The target is a DUF6907 domain-containing protein from Nocardioides sp., possibly just one domain of it, and the binder is a nanobody. All structures and effects on binding described here are computed, not measured.

Target sequence: MNAPSHPGLGSDDACPPWCRRDHTAGDHPEDRHHQSSAHLVAMVTGRPTLDPDDQAQPVSAVIRLVRRLGSETTWLELLSEEGPEVRLVVTTESARRLLLDVQRLLTTAET

Starting nanobody: EVQLVESGGGLVQAGGSLRLSCVASGIILEEEMIAWYRQPPGNERDWVATILDERIKYADSVKGRFTVSRDNAKNTLYLQMNSLEPEDTATYYCWDMFRNIWGQGTLVTVSS

This is the structural model for those sequences.
């Protein structure tokens, strides 16, 4: 699998394998980051313990990876397609920790 | 500097149509997750539609009447609004969702 390198940049600015953002010459300065494809996640949200009138609501969220050009830090971003009330922006290290802890907790719920 | 500028609002009779534009500078719209929102007078902002890549999702209240399109050569997002009703009266905004950047808005007034 070949990840395209950004033209006119050195090897430190080469796209990681997950980057799908077009970095053609003449990019706007504000486009100085790598970006994965969007992954869509269907979820059901709600507030089961705070407001008995709140009901489960289906939402779709977009999850992607981003990394500023020249940075070694990669972030996971999650945002609802319908607004900002479902939002998570963390480093990949924190995302992995969260995944492990959620998995452990959910194993308890299954027994 | 990233800016989003809406235009195309105005007064229109019920049943009529308008096309709104959102012109972007400092970003490439094709690469962004952009939404149209609206704020009716005296009310909170309501989600209208979101475009990401080729996926467009609409609020139920506007499905079949509103259409989002993008002209990548002009770095412009459009909202075509048909069969307008007085309930569509609002200030319409475009919003770059991940960057959390809003335009200034354009007013649409629908009269009966």
């Amino acid at each position: 699998m070949n990840a395209p390198s950004h033209p006119g940049l050195g090897s430190d600015d080469a796209c990681p394998p997950w980057c799908r953002r077009d970095h053609t010459a003449g990019d706007h300065p504000e486009d100085r980051h790598h970006q994965s494809s969007a992954h869509l996640v269907a979820m059901v949200t709600g507030r089961p313990t705070l407001d008995p009138d709140d009901q489960a609501q289906p939402v779709s969220a977009v999850i992607r990876l981003v990394r500023r050009l020249g940075s070694e830090t990669t972030w996971l971003e999650l945002l609802s397609e319908e607004g900002p009330e479902v939002r998570l922006v963390v480093t990949t290290e924190s995302a992995r920790r969260l995944l492990l802890d959620v998995q452990r907790l959910l194993t308890t719920a299954e027994t | 500097e990233v800016q989003l500028v809406e235009s195309g609002g105005g007064l229109v009779q019920a049943g009529g149509s308008l096309r709104l534009s959102c012109v972007a500078s400092g970003i490439i719209l094709e690469e962004e997750m952009i939404a149209w929102y609206r704020q009716p007078p005296g009310n909170e902002r309501d989600w209208v539609a979101t475009i990401l890549d080729e996926r467009i999702k609409y609020a139920d209240s506007v499905k079949g009447r509103f259409t989002v399109s993008r002209d990548n050569a002009k770095n412009t997002l459009y909202l075509q609004m048909n069969s307008l009703e007085p309930e569509d009266t609002a200030t319409y905004y475009c919003w770059d969702m991940f960057r959390n950047i809003w335009g200034q808005g354009t007013l649409v007034t629908v009269s009966s």

Residues are numbered sequentially along each chain, not by an antibody scheme. The starting design sits across a sheet of target strands and the neighboring loops. In CDR1, Ile28, Glu31 and Glu32 meet the target's loop residues Arg21, His28 and Asp31. In CDR2, Leu52 rests on the sheet, while Arg55 and Lys57 pair with an acidic target loop bearing Glu81 and Glu82. In CDR3, Phe98 lies against the target's Val62, Arg64, Glu77 and Leu79. This design is the first incumbent, the best so far, from which each mutant is made and against which it is judged.

What happens with G26Y, E32P, T50L and W95H?

Predicted binding is much weaker, and the mutant cannot be placed reliably on the target. In the incumbent, Glu32 forms a salt bridge with target Arg21, Thr50 hydrogen-bonds to the backbone of target Glu81, and Trp95 leans on target Gly83 and Pro84. Proline and leucine cannot make those polar contacts, which may contribute, but no mutation is isolated.

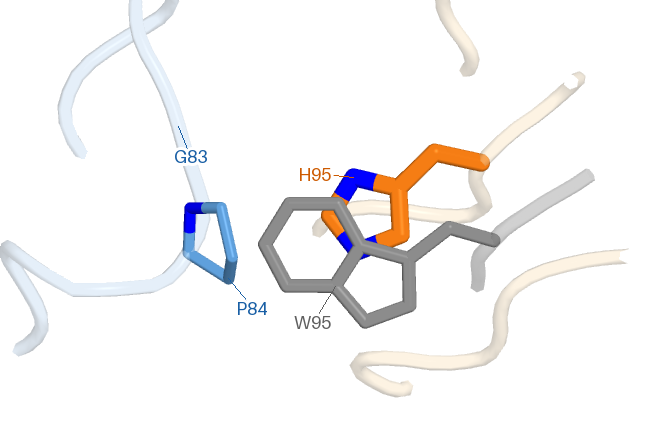
W95H beside target Gly83 and Pro84, with the old side chain gray, the new one orange and target residues blue. In every panel, a dashed line is a polar contact in that particular model; a bond that most other predictions lack is treated as absent in the text.

How do I28Y, F98W and R99Y fare together?

This mutant is predicted to bind far worse, with no dependable pose. Ile28 and Phe98 already fit against the target, so larger rings may crowd those sites, and Tyr99 cannot replace the salt bridge from Arg99 to target Asp31.

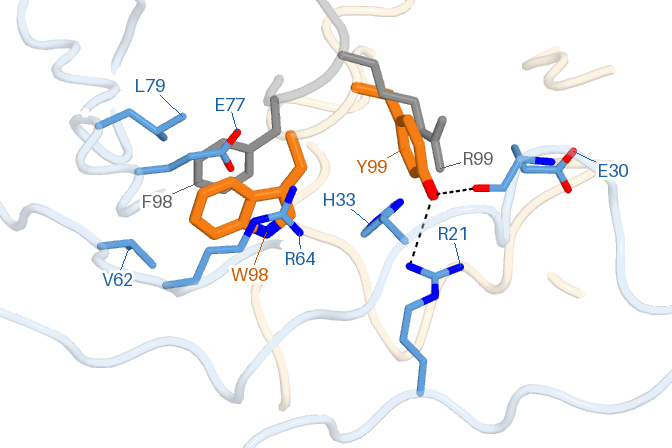
F98W and R99Y among target residues including Arg21, Val62, Arg64 and Leu79.

What about I28M, F98L and R99K at the same positions?

Predicted affinity is far lower. The binder's positions 28 and 98 stay hydrophobic and 99 stays positive, but all three change shape. With no trustworthy pose, the contacts do not explain the loss.

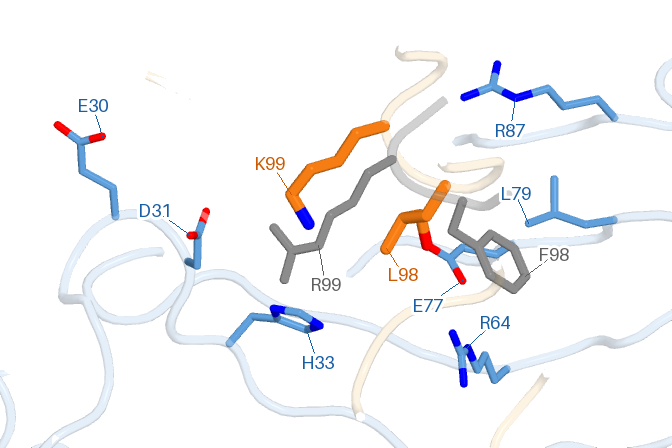
F98L and R99K near target Asp31, Arg64, Glu77 and Leu79.

What do G26N, I27R, L52D and R55L do?

They are predicted to weaken binding greatly, leaving the pose uncertain. The incumbent's Gly26 and Ile27 only graze the target, but Leu52 covers target Ala38 and Val62, and Arg55 pairs with target Glu81. Putting a charge on that nonpolar patch while removing a salt bridge is plausibly costly.

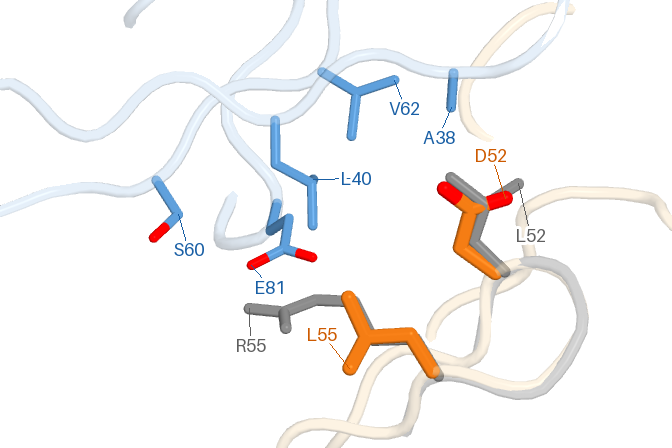
R55L and L52D laid onto the incumbent's pose, by target Ala38, Leu40, Val62 and Glu81.

How does a mutant with G26D, L52Q and R55E compare?

Its predicted binding is much weaker, and no reliable placement emerges. Gln52 brings a polar amide to the same nonpolar patch, and Glu55 reverses the charge that faces target Glu81, so repulsion may replace attraction.

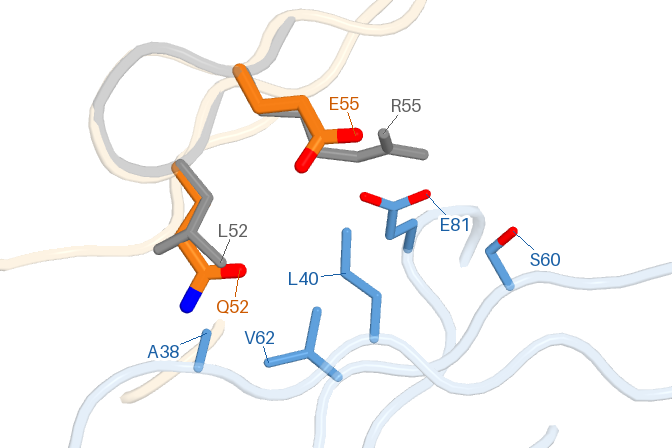
R55E and L52Q overlaid on the incumbent's pose, by target Ala38, Leu40, Val62 and Glu81.

What follows from I27Q with R55T?

The pair is expected to reduce affinity sharply, and the pose is unresolved. Since the binder's Ile27 makes little contact, suspicion falls on its position 55: threonine is short and neutral, whereas arginine both lies along target Leu40 and pairs with target Glu81.

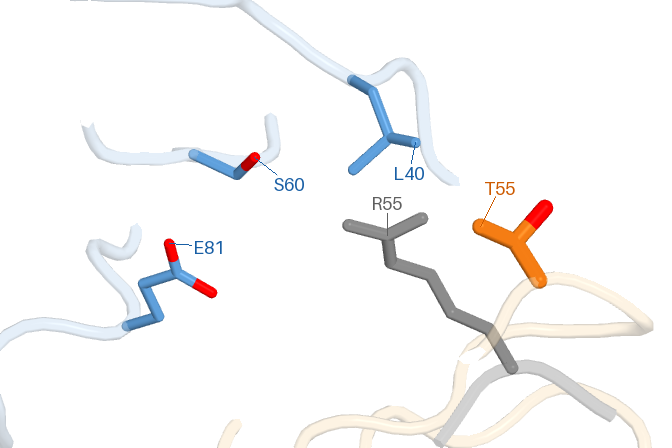
R55T with target Leu40, Ser60 and Glu81.

What if M33A is combined with L52F?

The mutant is predicted to bind far worse and has no credible pose. The incumbent's Met33 and Leu52 both touch target Val62, with Met33 also reaching target Glu81. Alanine may leave a hollow there, though this mutant alone cannot separate the two mutations.

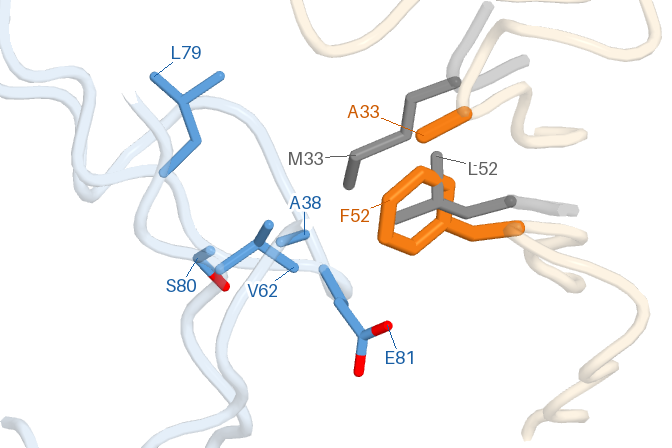
L52F and M33A around target Ala38, Val62, Leu79 and Glu81.

What is the effect of T50N, L52P, K57R and F98P?

Predicted affinity is much lower, without a settled pose. Proline has no backbone NH and restricts loop shape, so it could disturb the hydrogen bond from Phe98's backbone to target Arg87. The other mutations simultaneously alter CDR2 residues that hold the target's sheet and acidic loop.

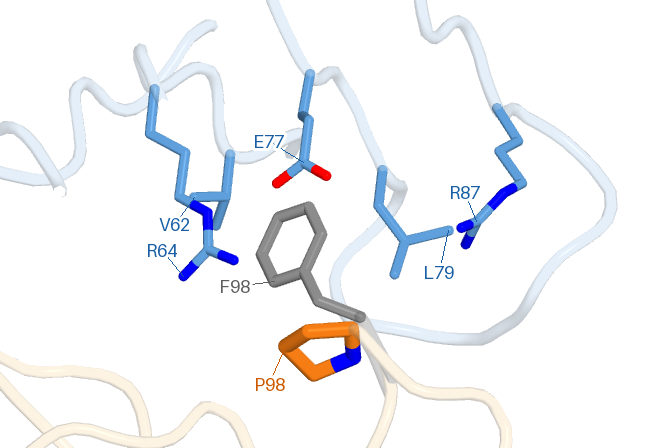
F98P laid onto the incumbent's pose, by target Val62, Arg64, Leu79 and Arg87.

How does L52F fare alongside W95R?

Predicted binding is stronger, and this mutant becomes the incumbent. Phe52 covers target Ala38 and Val62 as leucine does. Arg95 trades tryptophan's contact with target Gly83 and Pro84 for a salt bridge to target Glu85, which may outweigh its closeness to the target's positive Arg87. Elsewhere, the binder's Glu31 gains a salt bridge to target Arg21, while its Tyr37 loses a hydrogen bond. Phe52 is evidently acceptable here, which points toward M33A in the earlier pairing.

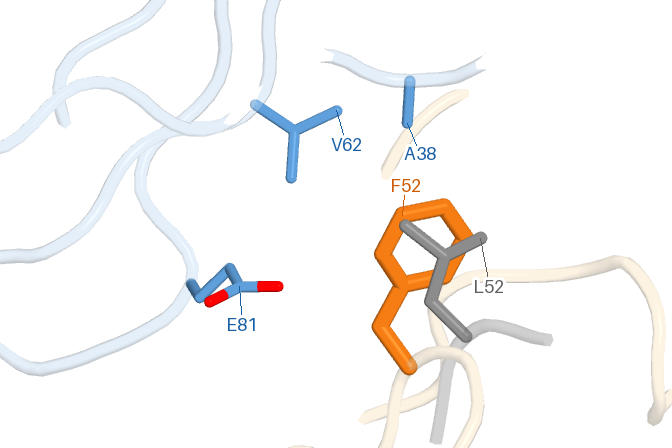
L52F with target Ala38, Val62 and Glu81.

What do M97L and F98Y change?

They are predicted to weaken binding, so neither is kept. Leu97 retains the backbone hydrogen bond to target Arg87 but loses methionine's contact with target Leu79. Tyr98 still touches target Arg64 and Leu79, but no longer Val62 or Glu77. Thinner packing on the sheet is a likely reason.

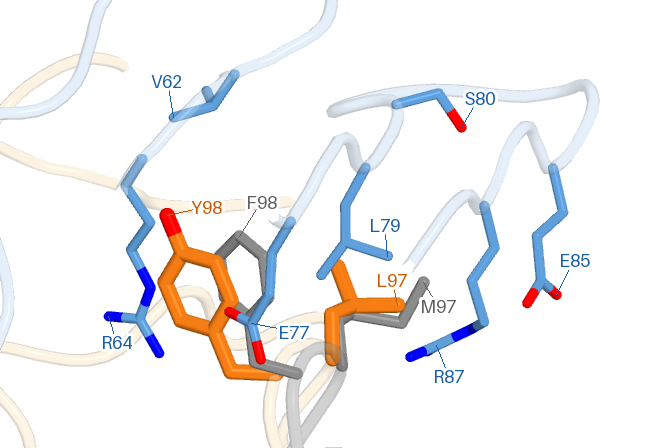
F98Y and M97L near target Val62, Arg64, Glu77, Leu79 and Arg87.

What comes of E31D, M97K and R99D?

Predicted affinity is higher, and all three are carried forward in a shifted pose. Asp31 in the binder exchanges a salt bridge with target Arg21 for hydrogen bonds to target Gln35 and Arg64. Lys97 still lies against target Leu79 and adds hydrogen bonds to the backbone of target Ser80, Glu81 and Glu82. Asp99 pairs with target Arg32, whereas Arg99 pairs with target Asp31 but sits near the target's positive Arg21. Better polar matching probably helps, though the credit cannot be divided.

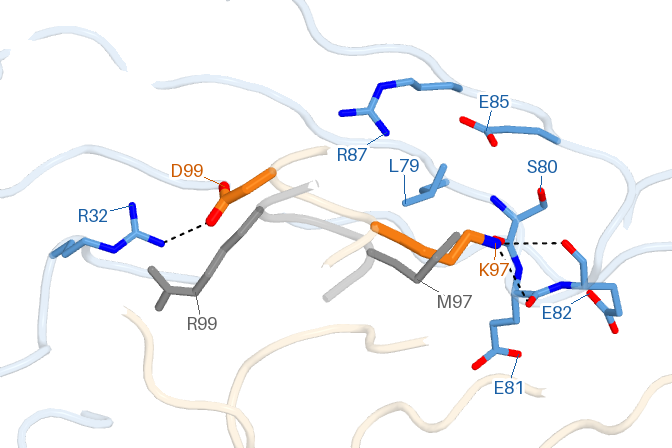
M97K and R99D with target Arg32, Leu79, Ser80, Glu81 and Glu82.

How does the design respond to I27L, L29V, D53Q and F98L?

It is predicted to bind better, making this mutant the incumbent. Where Ile27 only brushes the target, Leu27 rests on target Arg32 and forms a backbone-to-backbone hydrogen bond with target Glu30. Leu98 leaves target Val62, Arg64 and Leu79 for Val66 and Val89, keeping its contacts with target Glu77 and Arg87. The binder's Val29 and Gln53 make little or no contact. Its Glu32 gains a hydrogen bond to target His33, while its Lys97 loses some contacts. A closer fit of CDR1 may underlie the gain.

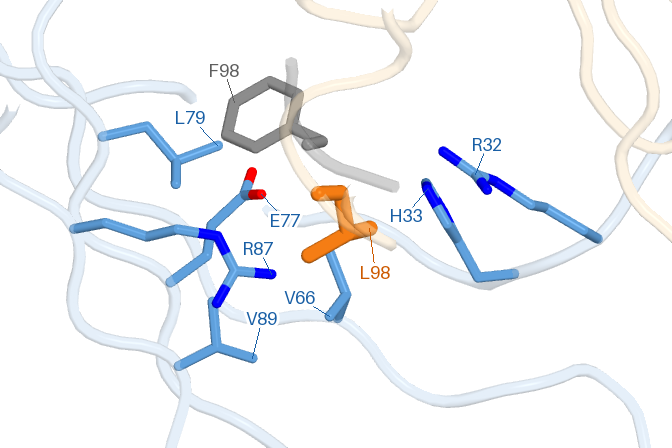
F98L among target Val66, Glu77, Leu79, Arg87 and Val89.

What about I28K together with M33L?

These are expected to reduce affinity, and the incumbent stays. Lys28 keeps contact with target Glu30 and Asp31 but loses Arg21 and His28. Leu33 still meets target Val62 and Leu79 but lacks methionine's reach to Ser80 and Glu81. The binder's Leu27 also loses its hold, suggesting a looser CDR1.

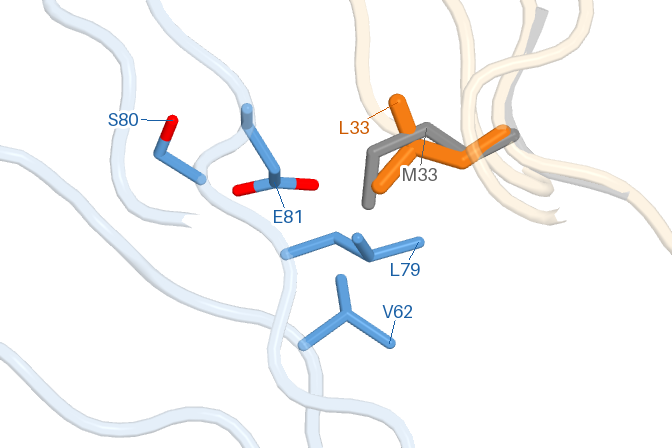
M33L with target Val62, Leu79, Ser80 and Glu81.

What results from K57H, D96R and L98K?

Predicted binding is far weaker, and the mutant's position is indeterminate. The incumbent's Lys57 pairs with target Glu82, and its Asp96 with target Arg32. Histidine is mostly neutral, Arg96 would face a like charge, and Lys98 would bring a charge to the target's valines, so each could contribute.

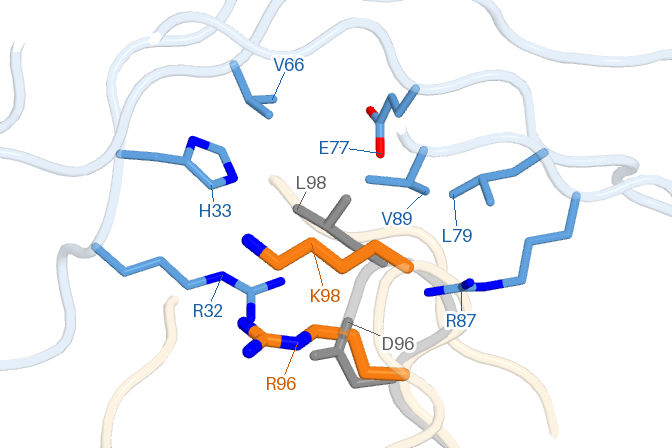
L98K and D96R laid onto the incumbent's pose, by target Arg32, Val66, Glu77 and Val89.

How do E30Q, F52V, L98K and D99Q perform?

The mutant is predicted to bind much worse. Gln30 and Gln99 give up salt bridges to target Arg21 and Arg32, respectively, and Val52 keeps only target Val62 from phenylalanine's contacts. Lys98 finds a salt bridge with target Glu77, but leaves target Val66 and Val89 and approaches the positive Arg64. Its new contacts apparently cannot offset the combined losses.

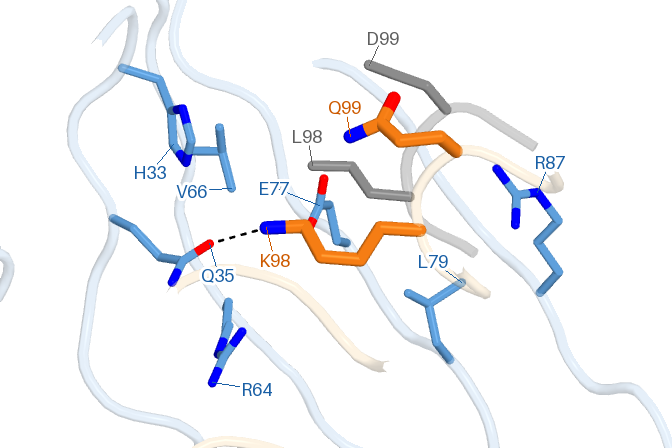
L98K and D99Q near target Gln35, Arg64, Val66 and Glu77.

What happens on making G26S, E30Y, E32G and N100Q?

Predicted affinity is lower. Ser26 loses glycine's backbone hydrogen bond to target Glu30, Tyr30 loses the salt bridge to target Arg21, and Gly32 forfeits those to target Arg32 and Arg64. Gln100 settles against target Arg87, but that seems poor compensation for stripping acids from this arginine-rich site.

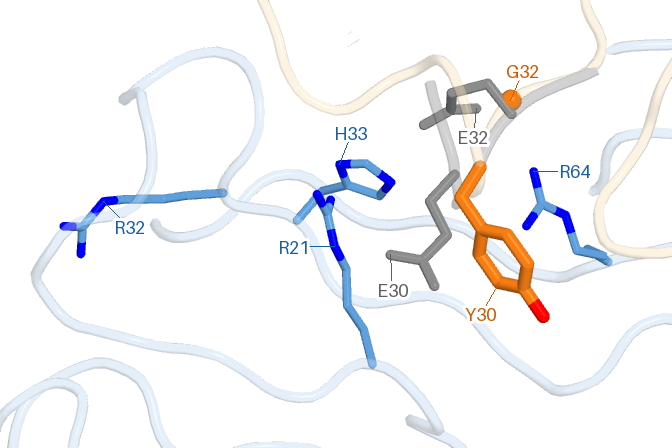
E32G and E30Y with target Arg21, Arg32, His33 and Arg64.

What do M33Y, R55N and L98W bring?

They are predicted to weaken binding severely, with no convincing pose. Bulky rings may not fit where the incumbent's Met33 and Leu98 meet the sheet, and Asn55 cannot form the salt bridge to target Glu81.

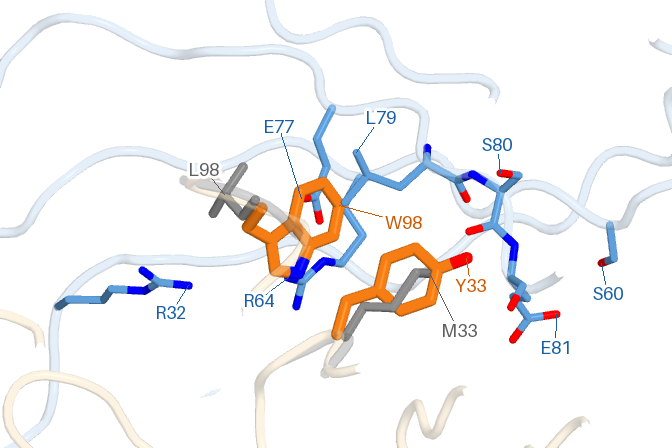
L98W and M33Y overlaid on the incumbent's pose, by target Arg64, Glu77, Leu79 and Glu81.

How does a mutant carrying I28K, D31W, M33T and K97L fare?

Its predicted binding is much weaker, and it cannot be positioned with confidence. The binder's Asp31 and Lys97 form salt bridges in the incumbent, to target Arg21 and Glu85, which tryptophan and leucine cannot reproduce. The packing supplied by the binder's Ile28 and Met33 may suffer too.

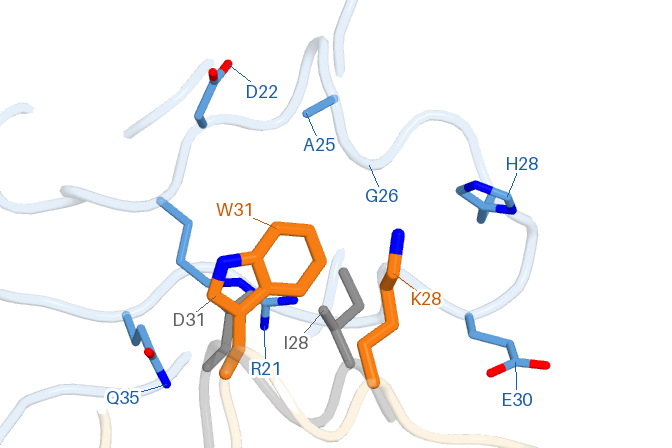
D31W and I28K near target Arg21, His28, Glu30 and Gln35.

The best design overall carries I27L, L29V, E31D, L52F, D53Q, W95R, M97K, F98L and R99D. It is predicted to bind far better than the start, and its interface is modelled with confidence.

Final nanobody: EVQLVESGGGLVQAGGSLRLSCVASGLIVEDEMIAWYRQPPGNERDWVATIFQERIKYADSVKGRFTVSRDNAKNTLYLQMNSLEPEDTATYYCRDKLDNIWGQGTLVTVSS

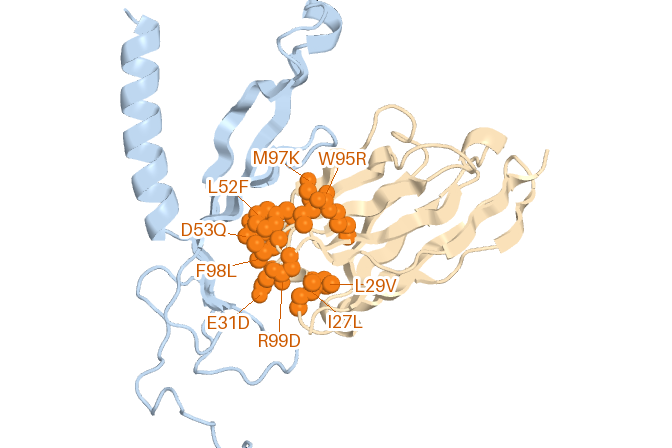
The final complex, with the target pale blue, the binder pale orange and side chains that differ from the start as orange spheres.

What does this target want from a binder?

The predictions favor a hydrophobic center between two oppositely charged flanks, although mutations were always made in groups, so individual preferences are inferred. At the center, the binder's Met33, Phe52 and Leu98 cover the target's Ala38, Val62, Val66, Leu79 and Val89. The favored side chains are long and flexible at 33, large and nonpolar at 52, and nonpolar but of moderate size at 98.

On one flank, acids at binder positions 30, 31, 32, 96 and 99 meet the target's Arg21, Arg32 and Arg64, while the binder's Gly26, Leu27 and Ile28 hold the adjoining loop through backbone hydrogen bonds and aliphatic packing. On the other, the binder's positive Arg55, Lys57, Arg95 and Lys97 meet the target's Glu81, Glu82 and Glu85, and its Thr50 hydrogen-bonds to that loop's backbone.

The predictions disfavor combinations that neutralize or reverse these final charges, replace the binder's Ile28, Met33 or Arg55, put a polar or smaller residue at its position 52, put lysine, tyrosine or tryptophan at 98, or introduce proline into the contacting loops.